Designing a helical minibinder against a DksA C4-type domain protein

A surface that mixes greasy side chains with charged ones poses a chemical problem: a binder must shield the former from water without stranding the latter. Here that surface belongs to a DksA C4-type domain-containing protein from Methylobacterium sp. Leaf86, and the 92-residue binder meets it with its second and third helices.

Target sequence: MLSCEAIVEDASGAMDLLAKRVVVAERERTEAVTELKSARFRHEQTTRCAGCGERKHTPLRVDAMGGYVCMTCIDKRLHELLAKEGEAA

Starting binder: SERAERVKNIIKDKREDFEEIRSQYEEVKEARSKRSMLKIIPLVKRLNRIVILLMHLVQDLVDSGEASEEIFDLYDDLMEDINEFMDDVLSQ

Predicted complex (target, then binder):
Amino acid sequence: MLSCEAIVEDASGAMDLLAKRVVVAERERTEAVTELKSARFRHEQTTRCAGCGERKHTPLRVDAMGGYVCMTCIDKRLHELLAKEGEAA
Amino acid sequence: SERAERVKNIIKDKREDFEEIRSQYEEVKEARSKRSMLKIIPLVKRLNRIVILLMHLVQDLVDSGEASEEIFDLYDDLMEDINEFMDDVLSQ
């Protein structure tokens, strides 16, 4: 049978181990989330442009243009809309 | 890191720039004249430059392993709002 002092020391040691495991688990979770967000960011930076079909930098998602689009297609769309406004007005 | 902190502050500053651009667009939209609609071109160009800058800054942090969850949260929140705005502008 363990003494009262030995029982108290065992419980304190177990609490220290559990606290350490919680810290490690939280760190691992944060690292995994960061890796996922980094991978998603890299994927979103180069896709096939919904406007021109070329694989290029497409940092913006514009649903009206069919998805991820490059800056050139955004500029073209804007000028088309403004030209249409000038004709219709 | 110092670089990550600077990028964080830049994202916050560019959030304010975006809000200003959005406000100016609403004024132009309310005016609905051909002359006022031409003012949309420089607003979109300014916004596109902001997007390109943020993309490069975050890419540098990702490549160096300095990107944090907080940076992605700030960047993703801003980009979600920019995407919605640009979709509205370009839908008609």

All structures and effects on binding here are computed judgments about a modelled interface, not measurements. Each round makes replacements in the parent, the best binder so far. Residues belong to the binder unless assigned to the target.

1. Ile40Leu+Met55His+Asp87Phe+Leu90Tyr. Ile40 grazes target Leu78, Met55 rests on target Gln45 and Pro59, Asp87 hydrogen-bonds to the target backbone at Asp63 and Ala64, and Leu90 nestles among target Val62, Ile74, Arg77 and Leu78. In silico, the set should lower affinity. His55 gains a hydrogen bond to target His57, but Phe87 loses the backbone bonds, and Asn83 loses its own to target Arg61. Those losses may outweigh the gain.

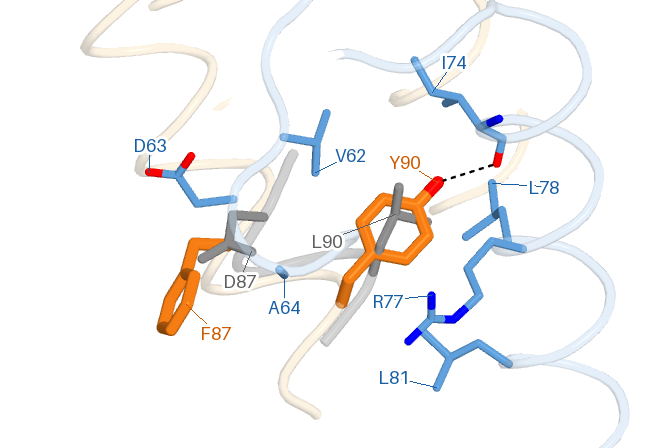
Leu90Tyr and Asp87Phe near target Val62, Asp63, Ala64 and Arg77, with old side chains gray, new ones orange and target residues blue. Dashes in these pictures mark polar contacts in a single prediction; the text counts only contacts that most of the models share.

2. Met55Gln. This helix 2 methionine lies against target Gln45 and Pro59. Relative to the parent, the variant is predicted to be a better binder, and it becomes the new parent. Gln55 still touches target Pro59 and adds hydrogen bonds to that residue's backbone and to target His57. An amide probably satisfies polar groups that a thioether cannot, enough to offset a lost salt bridge between Lys45 and target Asp75.

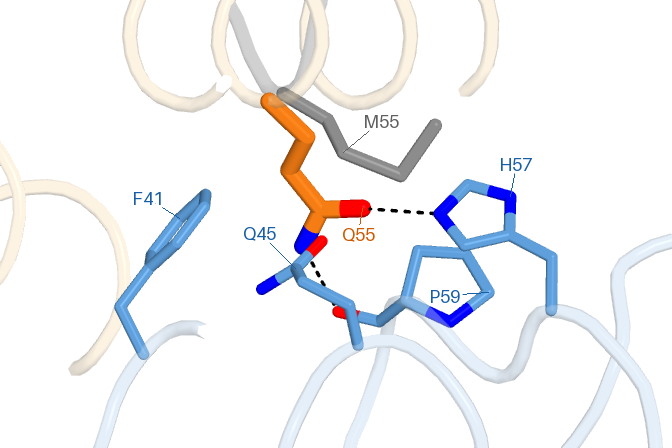
Met55Gln beside target Phe41, Gln45, His57 and Pro59.

3. Gln59Glu. Gln59 leans on target Phe41. Were the binder to take this replacement, the expected result would be essentially unchanged binding, so the parent stays. Glu59 makes the same contact, which suggests that the shared shape matters more than the charge.

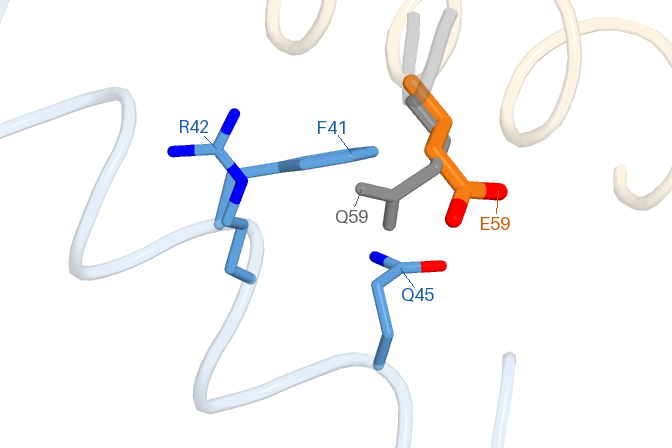
Gln59Glu near target Phe41, Arg42 and Gln45.

4. Val62Met+Phe72Val+Asp87Ser+Ser91Val. Val62 and Phe72 both cover target Ser38 and Phe41, Asp87 holds the target backbone, and Ser91 brushes target Ala64. In this variant, predicted recognition of the target is poorer. Ser87 preserves the backbone bonds, but Met62 only skims the surface and Val72 retains just target Lys37. Thinner packing around target Phe41 is a plausible cause.

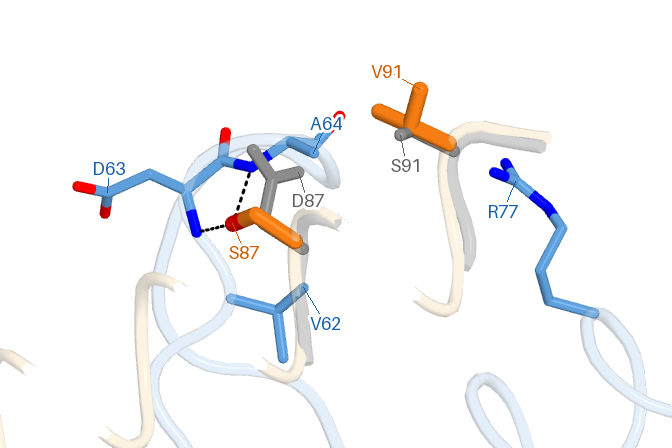
Asp87Ser and Ser91Val near target Val62, Asp63, Ala64 and Arg77.

5. Asp63Ile+Ala67Asn+Asp87Glu+Gln92Val. Asp63 forms a salt bridge with target Arg42, Asp87 bonds to the target backbone, and Ala67 and Gln92 lightly touch target Thr34 and Leu81, respectively. Once these are replaced, the binder is predicted to grip far more loosely. Glu87 keeps its bonds and Asn67 gains one to target Ser38, but Ile63 has no lasting partner. The missing ion pair may contribute, as may the lost bond from Gln55 to target Pro59.

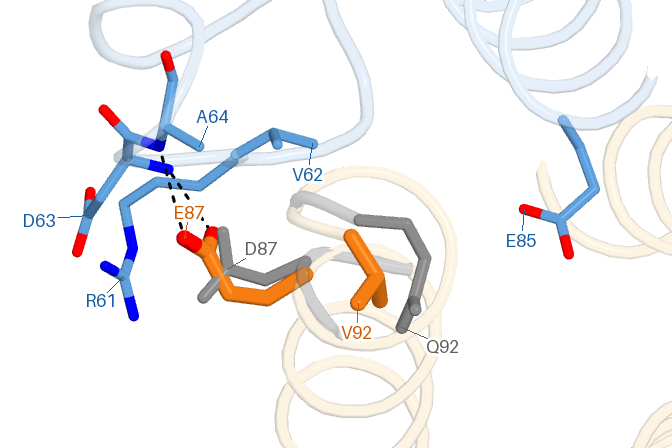
Asp87Glu and Gln92Val near target Val62, Asp63, Ala64 and Glu85.

6. Ile52Tyr+Asp73Trp+Tyr75Phe+Met86Trp. Ile52 contacts target Met71, Asp73 pairs with target Lys37, Tyr75 meets target Phe41, and Met86 covers target Leu60 and Val62. With the new set in place, modelled binding is much weaker. Trp73 gives up the salt bridge, Trp86 shifts to target Ile74, and Gln55 trades both its hydrogen bonds for one to the target His57 backbone. The larger rings may disturb the fit.

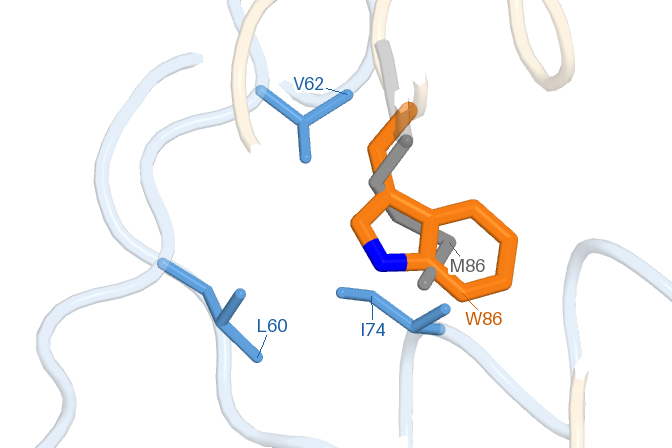
Met86Trp beside target Leu60, Val62 and Ile74.

7. Val89Tyr. Val89, late in helix 3, hardly reaches target Leu78 and Leu81. In silico, the replacement should leave affinity about the same, and it is not kept. Tyr89 settles against target Leu78 while Ile41 loses target His79, perhaps an even exchange.

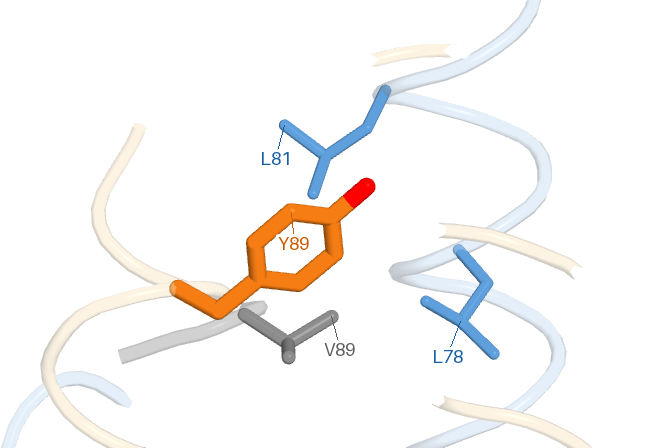
Val89Tyr near target Leu78 and Leu81.

8. Val44Ile+Gln55Arg+Asp73Glu+Tyr75Lys. Val44 touches target Leu78, Gln55 bonds to target His57 and Pro59, Asp73 pairs with target Lys37, and Tyr75 flanks target Phe41. Relative to the parent, this is predicted to be a far poorer binder. Arg55 bonds instead to target Gln45 and Thr58, Glu73 loses the salt bridge despite its charge, and Val51 and Ile52 lose hydrophobic contacts. Longer side chains may displace the helices, though no single cause is isolated.

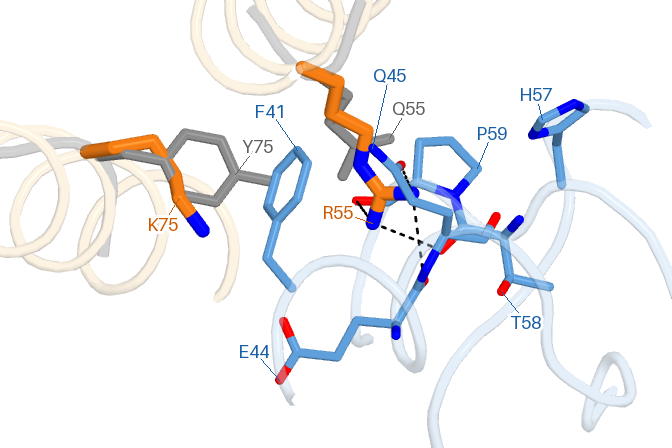
Gln55Arg and Tyr75Lys near target Phe41, Gln45, His57, Thr58 and Pro59.

9. Val62Trp. Val62 fits against target Ser38, Phe41 and Arg42. Were the binder to adopt tryptophan here, the predicted result would be a loss of binding strength. Trp62 retains target Ser38 and Arg42 but misses Phe41. Like methionine in round 4, it seems less suited to this spot than a compact, branched side chain.

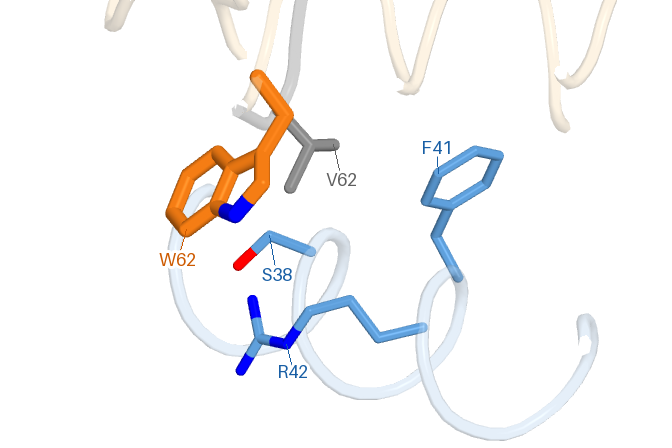
Val62Trp beside target Ser38, Phe41 and Arg42.

10. Ser91Asn. Ser91 makes only glancing contact with target Ala64, Arg77 and Leu81. In the variant, computed recognition is intact but no better, so the parent stands. Asn91 rests on target Ala64, probably too peripheral a contact to matter.

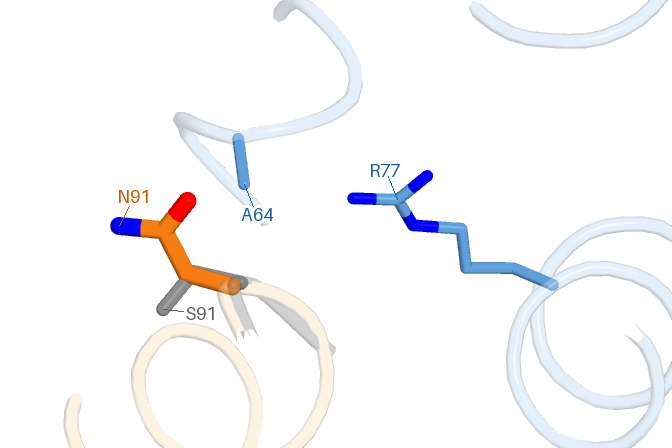
Ser91Asn near target Ala64 and Arg77.

11. Val58Glu. Val58 sits on the ring of target Phe41. Once it is replaced, the binder is expected to hold the target far more loosely. Glu58 merely grazes target Ala39, while Val62 and Ile52 also lose packing. Burying a carboxylate is costly, which likely explains why the charge tolerated at position 59 is disfavored next door.

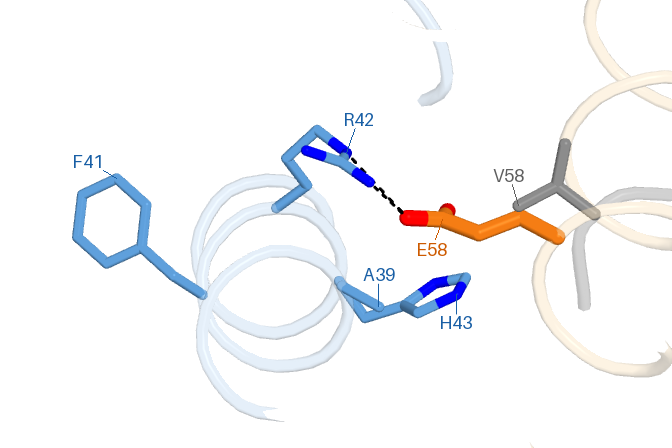
Val58Glu near target Ala39, Phe41, Arg42 and His43.

12. Phe72Gly. Phe72 spans target Lys37, Ser38 and Phe41. With glycine in place, predicted binding is much weaker. New polar contacts form with target Arg40, but the ring's packing disappears, along with the salt bridge from Asp73 to target Lys37. Glycine presumably leaves a gap and may also loosen helix 3.

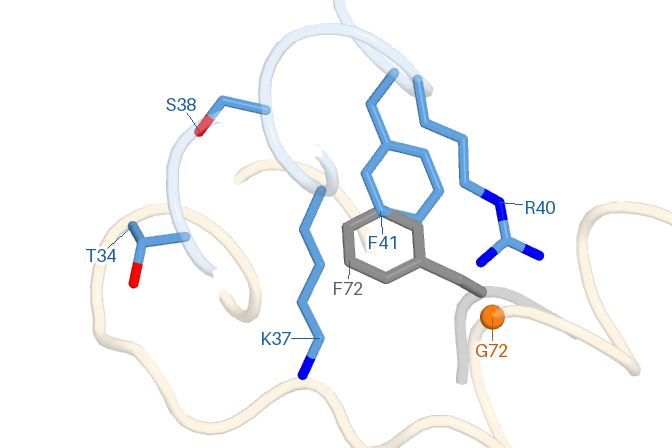
Phe72Gly near target Lys37, Ser38, Arg40 and Phe41.

13. Leu38Met+Asn48Gln+Val62Ile+Asp76Glu. Leu38 has no stable partner, Asn48 touches target Met71, Val62 meets target Ser38, Phe41 and Arg42, and Asp76 barely reaches target Lys37. In silico, the set should raise affinity, and all four pass into the new parent. Gln48 adds a hydrogen bond to target Asp75, Lys45 regains its bridge to that residue, and Glu76 pairs with target Lys37. Ile62 stays on target Ser38 and Phe41, while Met38 remains unengaged. Gln55 loses target His57 and Phe72 loses target Phe41. The extra reach at 48 and 76 may explain the gain, but neither is tested alone.

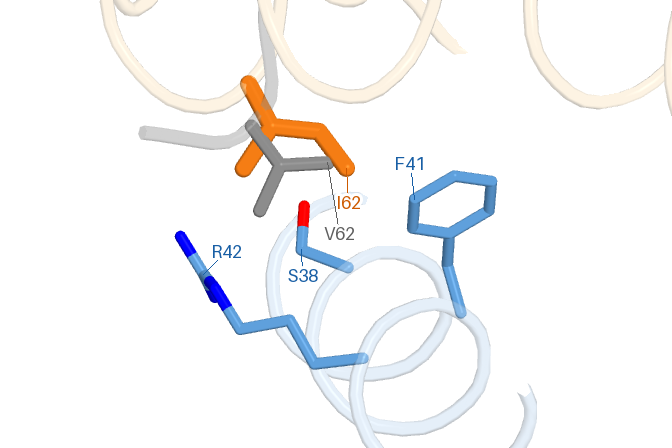
Val62Ile beside target Ser38, Phe41 and Arg42.

14. Gln55Phe+Phe72Lys+Asn83Gln+Asp87Glu. Gln55, Asn83 and Asp87 all bond to the target backbone, and Phe72 covers target Lys37 and Ser38. Relative to the parent, the variant is modelled as a much poorer binder. Gln83 and Glu87 preserve their bonds, but Phe55 cannot, Lys72 makes no steady contact, and Glu69 loses target Arg29 and Val33. The changes at 55 and 72 are the likelier causes.

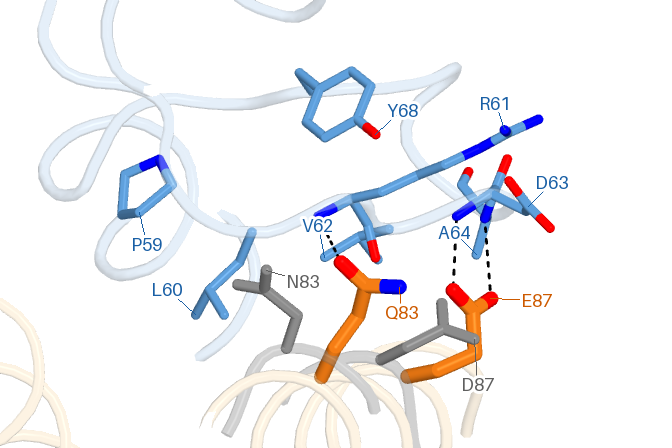
Asp87Glu and Asn83Gln along target Arg61, Val62, Asp63 and Ala64.

15. Val51Ile+Gln59Phe+Leu90Ile+Gln92Asn. Val51 touches target Leu60, Gln59 touches target Phe41, Leu90 packs among target Val62, Ile74, Arg77 and Leu78, and Gln92 skims target Leu81. Were the binder to take these on, predicted binding would decline. Ile51 keeps its partner and Phe59 broadens its contacts, but Ile90 loses target Ile74 and a backbone hydrogen bond with target Arg77. Branching near the main chain may fit poorly at 90.

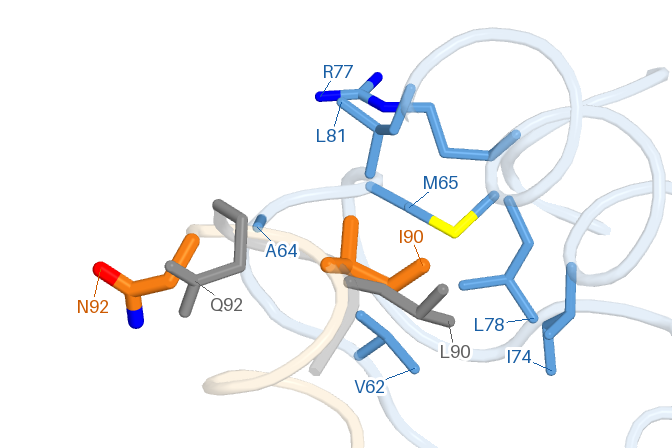
Leu90Ile and Gln92Asn near target Val62, Met65, Ile74, Arg77 and Leu81.

16. Leu54Ile. Leu54, in helix 2, has no regular contact with the target. In this variant, predicted recognition is about the same, and the parent remains. Ile54 is equally uninvolved, as might be expected for a conservative exchange outside the interface.

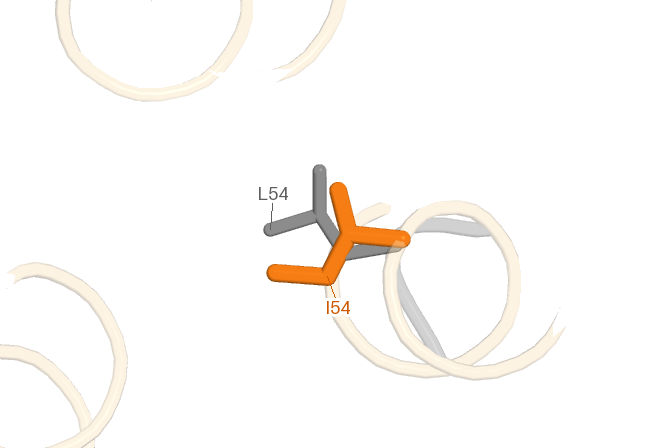
Leu54Ile, with no target residue close enough to be drawn.

17. Ile40Phe+Lys45Met+Gln59Arg+Leu90Arg. Ile40 grazes target Leu78, Lys45 pairs with target Asp75, Gln59 leans on target Phe41, and Leu90 occupies its largely hydrophobic niche. Once these are changed, the predicted grip is far looser. The complex cannot be modelled reliably, so new contacts are unknown. Removing a salt bridge and placing arginine beside target Arg77 could both be costly.

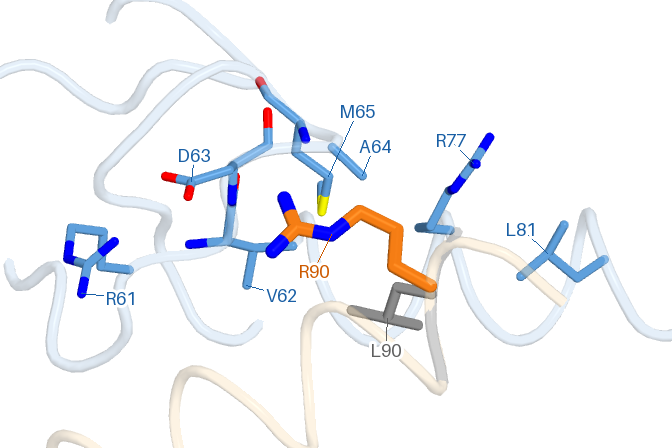
Leu90Arg, overlaid on the parent's pose, near target Val62, Met65, Arg77 and Leu81.

18. Val44Gln+Val58Ser+Tyr75Ala+Glu76Arg. Val44 contacts target Leu78, Val58 and Tyr75 flank target Phe41, and Glu76 pairs with target Lys37. With the four replacements in place, computed binding is much weaker. No trustworthy binding arrangement emerges. Chemically, the set strips nonpolar packing at three positions and reverses a complementary charge, any of which might contribute.

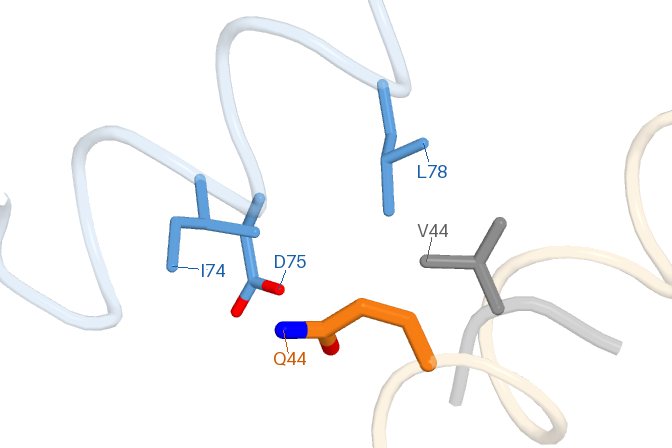
Val44Gln near target Ile74, Asp75 and Leu78.

19. Ala67Val+Glu76Tyr+Asp87Val+Leu90Met. Ala67 brushes target Thr34, Glu76 pairs with target Lys37, Asp87 holds the target backbone, and Leu90 reaches target Val62 and Ile74. In silico, the set should lower affinity sharply. Tyr76 turns to target Glu44, Val87 loses the backbone bonds, and Met90 leaves target Val62. Gln48 and Asn83 also lose hydrogen bonds, so the cost probably lies in several surrendered polar contacts.

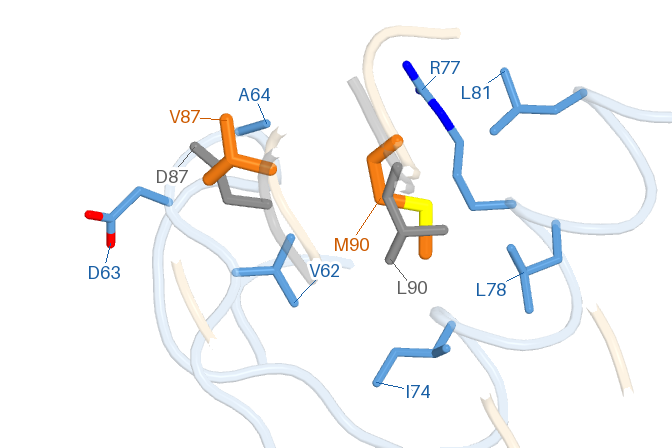
Leu90Met and Asp87Val near target Val62, Asp63, Ala64, Ile74 and Arg77.

The best design is the parent from round 13, carrying Leu38Met+Asn48Gln+Met55Gln+Val62Ile+Asp76Glu. It is predicted to bind far better than the starting design, with a confidently modelled interface.

Final binder: SERAERVKNIIKDKREDFEEIRSQYEEVKEARSKRSMMKIIPLVKRLQRIVILLQHLVQDLIDSGEASEEIFDLYEDLMEDINEFMDDVLSQ

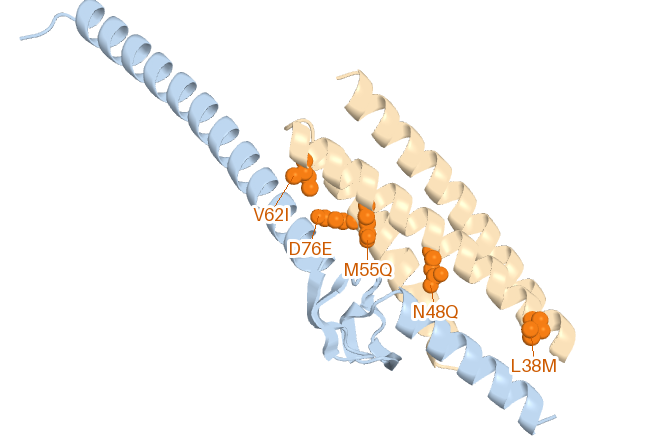
The whole final complex, with the target pale blue, the binder pale orange and side chains that differ from the start as orange spheres.

The predictions favor nonpolar packing on the target's Lys37 to Phe41 stretch: valine at 58, valine or isoleucine at 62, and phenylalanine at 72. They favor glutamine at 55, bonded to the target Pro59 backbone. Evidence from combined replacements also supports keeping Tyr75 and Leu90, acids at 73 and 76 for target Lys37, Asp63 for target Arg42, Lys45 and Gln48 for target Asp75, and hydrogen-bonding side chains at 83 and 87 for the target backbone from Arg61 to Ala64. The single replacements tried at 54, 59, 89 and 91 make little difference. The predictions argue against a charge at 58, a bulky ring at 62, removing the ring at 72, and trading established polar contacts for hydrophobic bulk.